A nanobody against dTDP-4-dehydrorhamnose 3,5-epimerase

The surface covered by this nanobody lay mainly near the N terminus of its target, dTDP-4-dehydrorhamnose 3,5-epimerase from Pseudomonadota. There a strand ran into a proline-containing loop, with other strands and a helix nearby. All structures were computed, and every binding outcome was judged from those models rather than measured.

Target sequence: MKFVPTPIAGAFVVETDIHSDERGSFMRLYCAGEQKAQTGFDKPVAQANRSVTTQKGSVRGLHYQRAPALESKMVRCTRGRVFDVAVDLRAGSKTFLKHFSVELDAAKGNALLIPEGCAHGFQTLEDDCEMIYLHTAPYAKEHEGGLAHDDPALGIVWPLPVTMISARDRAFPPLDGSFKGFPA

Starting nanobody, numbered sequentially along its chain: QVQLQESGGGLVQPGGSLRLSCAASGFTDDVYVSSWVRQAPGEGREWVSFIYEEGDLIYYADSVKGRFTIARDNVKNTLYLLMDSLKSDDTAVYYCAKYTYSRRGFIRAYWGQGTQVTVSS

Computed backbone of the complex, before any changes:
Amino acid sequence: MKFVPTPIAGAFVVETDIHSDERGSFMRLYCAGEQKAQTGFDKPVAQANRSVTTQKGSVRGLHYQRAPALESKMVRCTRGRVFDVAVDLRAGSKTFLKHFSVELDAAKGNALLIPEGCAHGFQTLEDDCEMIYLHTAPYAKEHEGGLAHDDPALGIVWPLPVTMISARDRAFPPLDGSFKGFPA
Amino acid sequence: QVQLQESGGGLVQPGGSLRLSCAASGFTDDVYVSSWVRQAPGEGREWVSFIYEEGDLIYYADSVKGRFTIARDNVKNTLYLLMDSLKSDDTAVYYCAKYTYSRRGFIRAYWGQGTQVTVSS
């Protein structure tokens, strides 16, 4: 696996080798040793999740977890393609409130490694997209928060019109001057 | 046209030191990260160190922490890797790599040809 640095410090595009033969294909989704060697990040996976999103153009996010439930995550599309976004919410970061986006494609097997203190969301580029998530902390509803996908302060340009978004994800309040971010 | 040229490799005894240089020219997009990557015979590429162009954040692989130092000279547009306390395990081809990011979300990596470092017992 290769971990390619992004403009958001601690966030990496993960390039995966896919090995194919007459039976099908094999790829490594996660290796703690390769991750530590290339990123210096070694918190263990605490929880793995899978989602299926039925409709092309659907948005999920943007989601984060507050202290004491801070999490890093590795997100991969395992069916279809998604436009995946990380937003830096770390106080004092040079990229505070900046975003990085990448297409995650099941045919490439690429992933995004997102450090603690960032929000995550995506838009599906096909019907029936499947995502696999590896998290370093369990889901903690009482520490969950989010940002509106279309908040002008973020400036995210989504590649498709939004066709489906949950009521919760639509209702996140707009950023104003009061949001201070997370400690680094 | 982007050009990256590494130099300063060679043969050195264990415990020795080397300084690698990477001269850069021809970039039209902003570079956000500059890095050193190595590849030992029969192995994949191993990321050694990188520096964000804003100069605030430097990362080292655990295998080189306390022994290697990444530095840059923005006047000469040159990236350095100062290698101390070299071990036989440090024997590899060392590549300079620089990364640009477009507003469309595309990362583009530029690579030099590499310079050989050999640490012989």

In the starting design, the first lead, binder Y32 in CDR1 and Y52 in CDR2 lay against the target loop and hydrogen-bonded to its backbone. In CDR3, Y99, Y101 and I107 together covered target V4 through P7 and F100. Binder F50 rested on target F12, while framework residues W47 and D62 met the helix.

The first mutant, Y to I at position 99, was predicted to bind far more weakly than the current lead. The tyrosine had packed against target V4 and P5, and with isoleucine the nanobody could not be placed reliably. The smaller side chain may have left that nonpolar patch poorly covered.

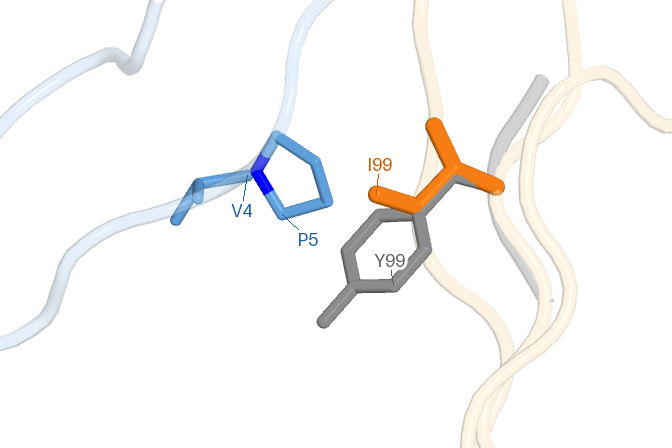
Y to I at position 99 is overlaid on the lead's pose, with the old side chain gray, the new one orange, and target V4 and P5 blue. These views use one predicted model apiece and draw its polar contacts as dashes; the text follows the consensus of the predictions, so the two can differ.

Changing Y to N at position 99 also gave a much poorer predicted binder, with no dependable pose. A short, polar amide was probably a poor substitute for the ring against target V4 and P5.

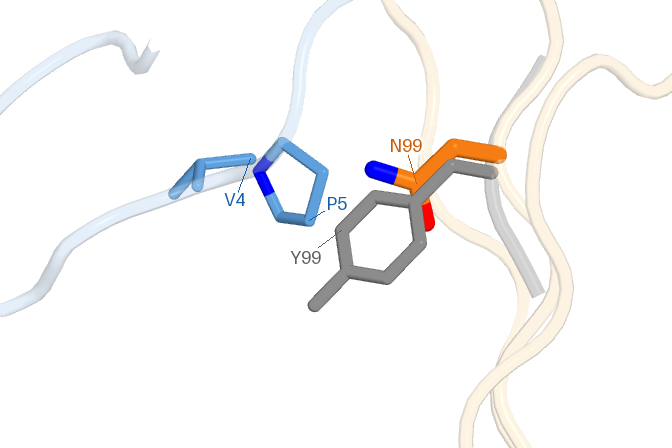
Y to N at position 99 is shown beside target V4 and P5.

With Y to N at position 101, the modelled interaction stayed about as strong. Asparagine kept the contact with target P7 but lost the packing on target F100 and a hydrogen bond to the backbone of target S101. Those tyrosine contacts apparently brought little net benefit. The edit was not kept.

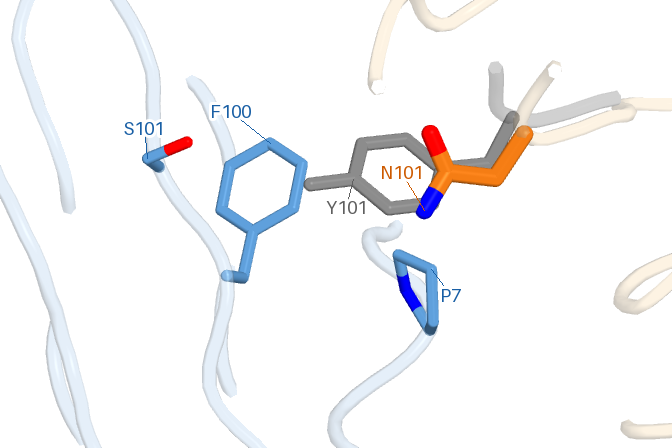
Y to N at position 101 appears with target P7, F100 and S101.

Pairing Y to K at position 52 with D to Q at position 56 weakened the modelled interaction greatly. Binder Y52 had hydrogen-bonded to the backbone of target T6 and lain against P7 and A9, whereas binder D56 had no steady partner. The mutant's placement was uncertain. Losing the tyrosine seemed the likelier cause, but neither edit was tested alone.

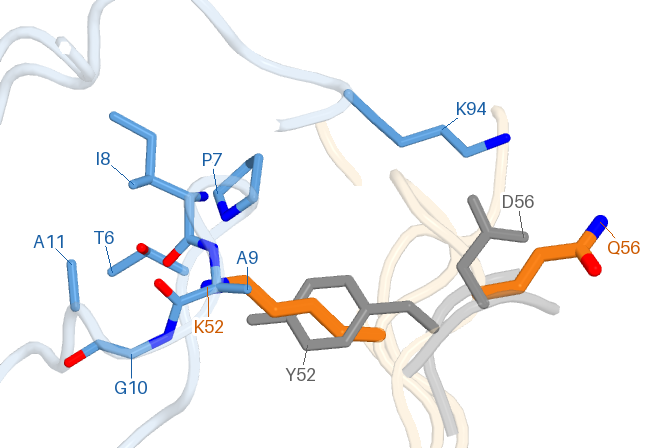
Y to K at position 52 and D to Q at position 56 are overlaid on the lead's pose near target T6 through A11 and K94.

Replacing Y with F at position 32 left predicted binding essentially unchanged, and the current lead stood. Phenylalanine still covered target P5, T6 and P7, but lacked the hydroxyl that had bonded to the P5 backbone, suggesting that this bond was dispensable. Elsewhere, a close approach of like charges, binder R45 and target K2, disappeared.

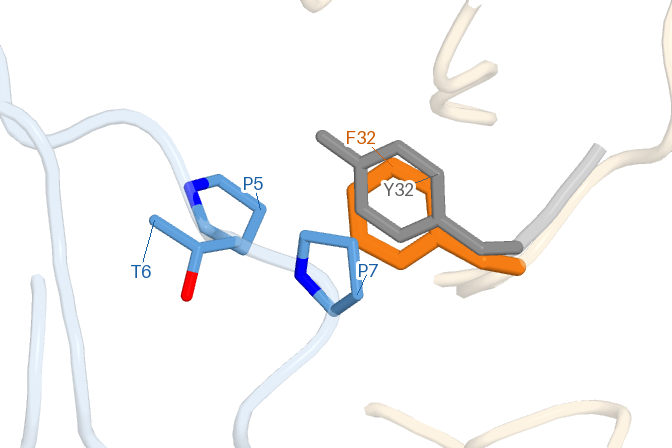
Y to F at position 32 is shown against target P5, T6 and P7.

The mutant with Y to S at position 32 was a far poorer predicted binder. Serine offered a hydroxyl but no ring to span target P5 through P7, and no convincing complex emerged. Set beside the phenylalanine result, this pointed to the ring as the useful part of binder Y32.

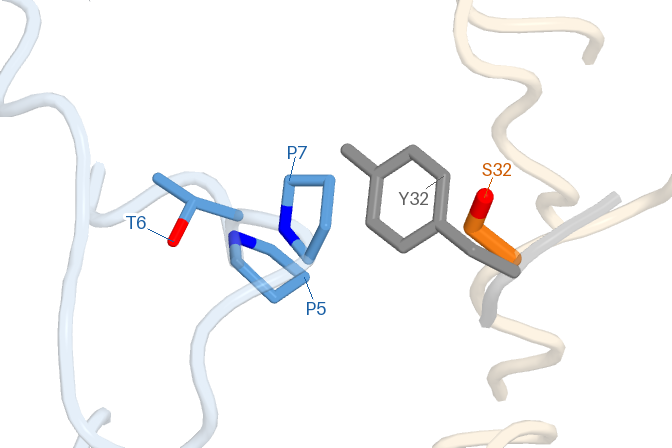
Y to S at position 32 is overlaid on the lead's pose beside target P5, T6 and P7.

Together, Y to F at position 52 and Y to A at position 99 made the modelled interaction much weaker. They removed a hydroxyl beside target T6 and most of the side chain covering target V4 and P5, leaving the pose unresolved. Earlier results cast suspicion on position 99, although the two effects could not be separated.

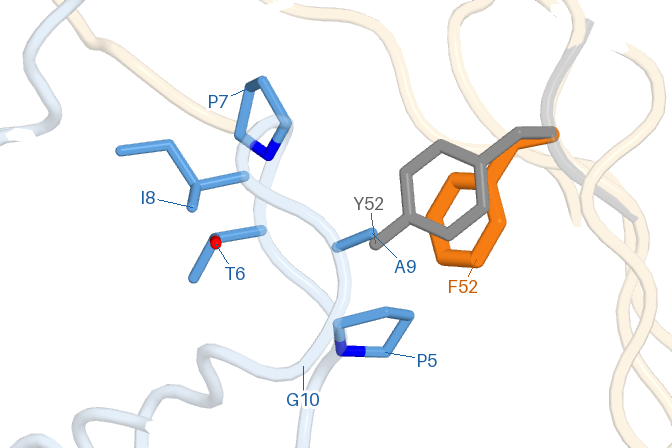
Y to F at position 52 is overlaid on the lead's pose along target P5 through G10.

A mutant carrying Y to L at position 32 and Y to R at position 101 was predicted to bind far more weakly. Both rings had touched target P7, and without them no reliable arrangement was found. Leucine may have fitted the loop badly, or arginine's charge may have been unwelcome near target F100.

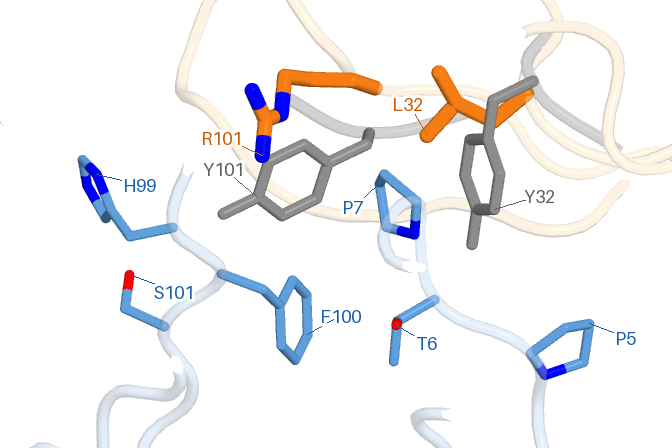
Y to L at position 32 and Y to R at position 101 are overlaid on the lead's pose with target P5 through P7 and H99 through S101.

Changing Y to M at position 101 gave a better predicted binder, which became the current lead. Methionine kept the packing on target P7 and F100 while giving up the hydrogen bond to target S101. Its flexible, nonpolar chain may have fitted there more comfortably than tyrosine, while reaching the phenylalanine that asparagine had missed.

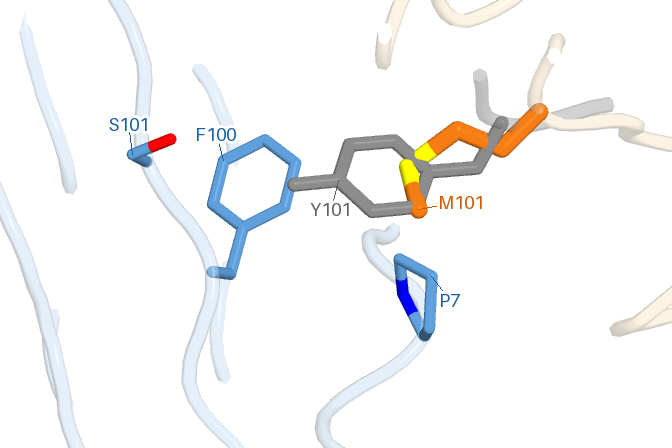
Y to M at position 101 appears with target P7, F100 and S101.

With V to Y at position 33 and L to F at position 57, the modelled interaction became far weaker than the current lead's. Binder V33 had sat against target P5, and binder L57 had only grazed target A9. The mutant had no trustworthy pose. Crowding near the proline was plausible, but either edit could have contributed.

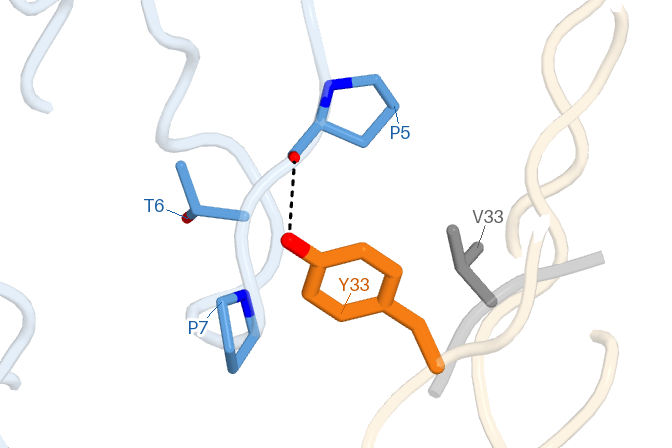
V to Y at position 33 is shown beside target P5, T6 and P7.

The mutant with L to Y at position 57 was predicted to bind more tightly. Tyrosine turned a glancing contact with target A9 into steady packing. Nearby, binder Y59 gained a hydrogen bond to the backbone of target A37 and settled against T39 and G40, so part of the benefit may have been indirect. Y57 joined M101 in the current lead.

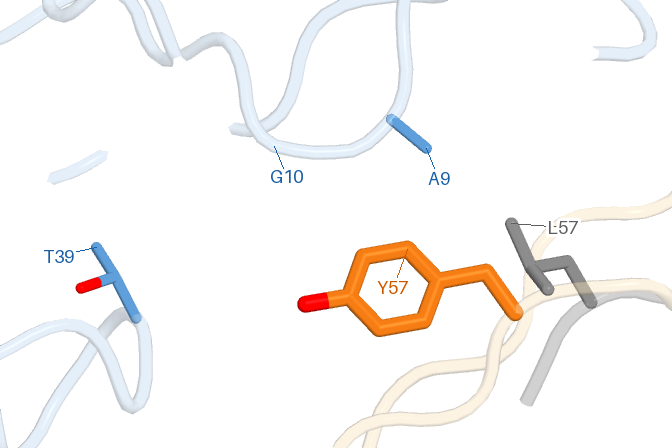
L to Y at position 57 appears with target A9, G10 and T39.

Changing Y to M at position 99 produced a much poorer predicted binder, whose position on the target was unclear. Nonpolar character alone apparently could not replace the ring's coverage of both target V4 and P5.

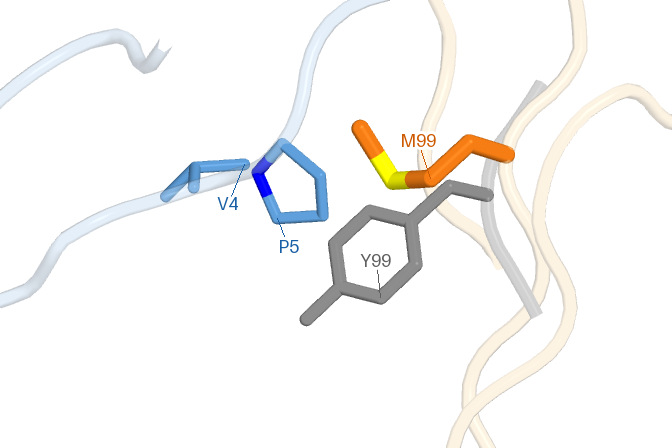
Y to M at position 99 is shown beside target V4 and P5.

Combining Y to L at position 32 with V to I at position 33 sharply weakened the modelled interaction. Both original residues had contacted target P5, and the mutant could not be positioned with confidence. This fitted a need for a ring at position 32, although leucine was never tried there alone.

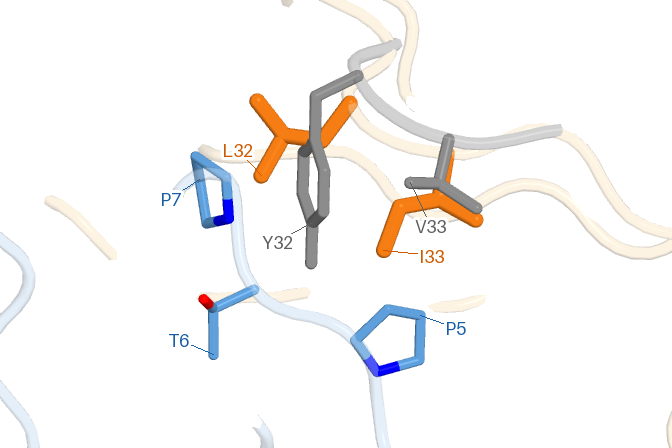
Y to L at position 32 and V to I at position 33 are overlaid on the lead's pose near target P5, T6 and P7.

The mutant with Y to Q at position 52 and M to D at position 101 was predicted to bind much more weakly. It gave up the ring on target P7 and A9 and put a charge where methionine had met target P7 and F100. No clear pose resulted, and either loss of nonpolar packing could have been responsible.

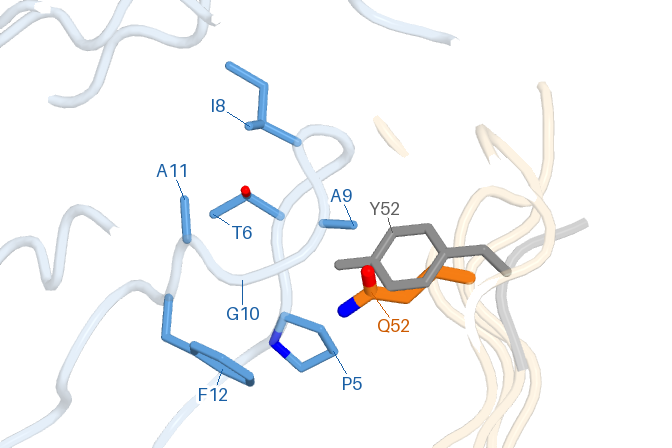
Y to Q at position 52 is overlaid on the lead's pose near target P5, T6 and I8 through F12.

Making Y to I at position 99 together with A to I at position 109 strengthened the modelled interaction, and both edits were kept. Binder I99 held target P5 but not V4, which was now covered by binder I109, where alanine had made no lasting contact. Binder F50 also reached target P5. The isoleucines seemed to share the tyrosine's job, which could explain why I99 had fared badly alone. However, the lead had since changed, and I109 was never tested separately.

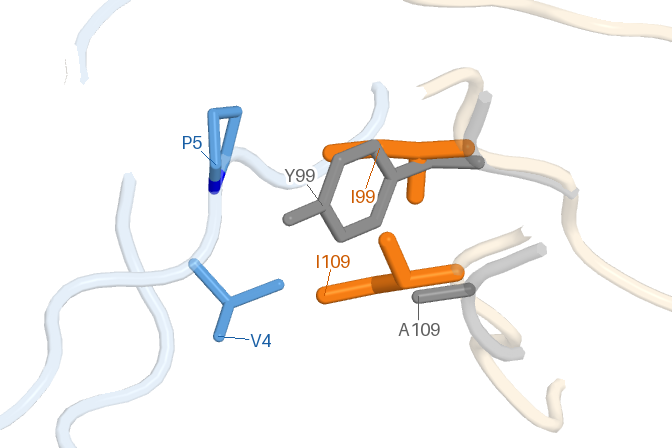
Y to I at position 99 and A to I at position 109 appear with target V4 and P5.

This mutant, carrying Y57, I99, M101 and I109, was the best overall. It was a far better predicted binder than the start, although its modelled interface was only moderately certain.

Final sequence: QVQLQESGGGLVQPGGSLRLSCAASGFTDDVYVSSWVRQAPGEGREWVSFIYEEGDYIYYADSVKGRFTIARDNVKNTLYLLMDSLKSDDTAVYYCAKITMSRRGFIRIYWGQGTQVTVSS

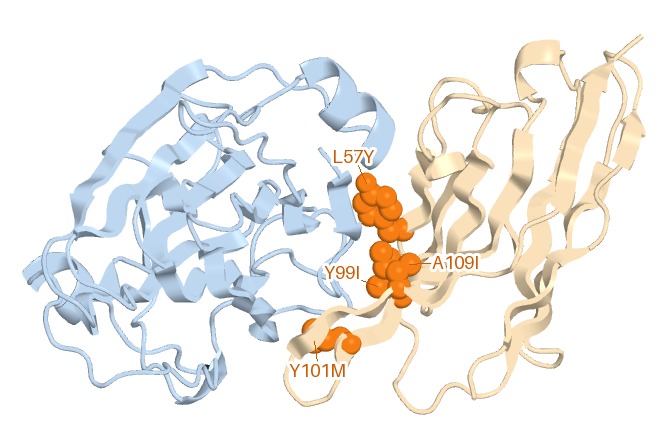
The whole final complex shows the target in pale blue and the binder in pale orange, with side chains that differ from the start as orange spheres.

Overall, the predictions favored broad nonpolar coverage of target V4 through A9. On the binder, that meant an aromatic ring at position 32, tyrosine at 57 against target A9, and probably tyrosine at 52, which was only edited in pairs. Methionine was the best residue tried at 101, against target P7 and F100. Target V4 and P5 were best covered together, by binder Y99 or by I99 paired with I109. At the helix, the favored design had binder W47 on target Q38, binder Y59 along target A37 through G40, and a salt bridge from binder D62 to target K36. The predictions disfavored serine at 32, shrinking position 99 without covering target V4 another way, and the combinations that enlarged V33 or placed a charge at 52 or 101.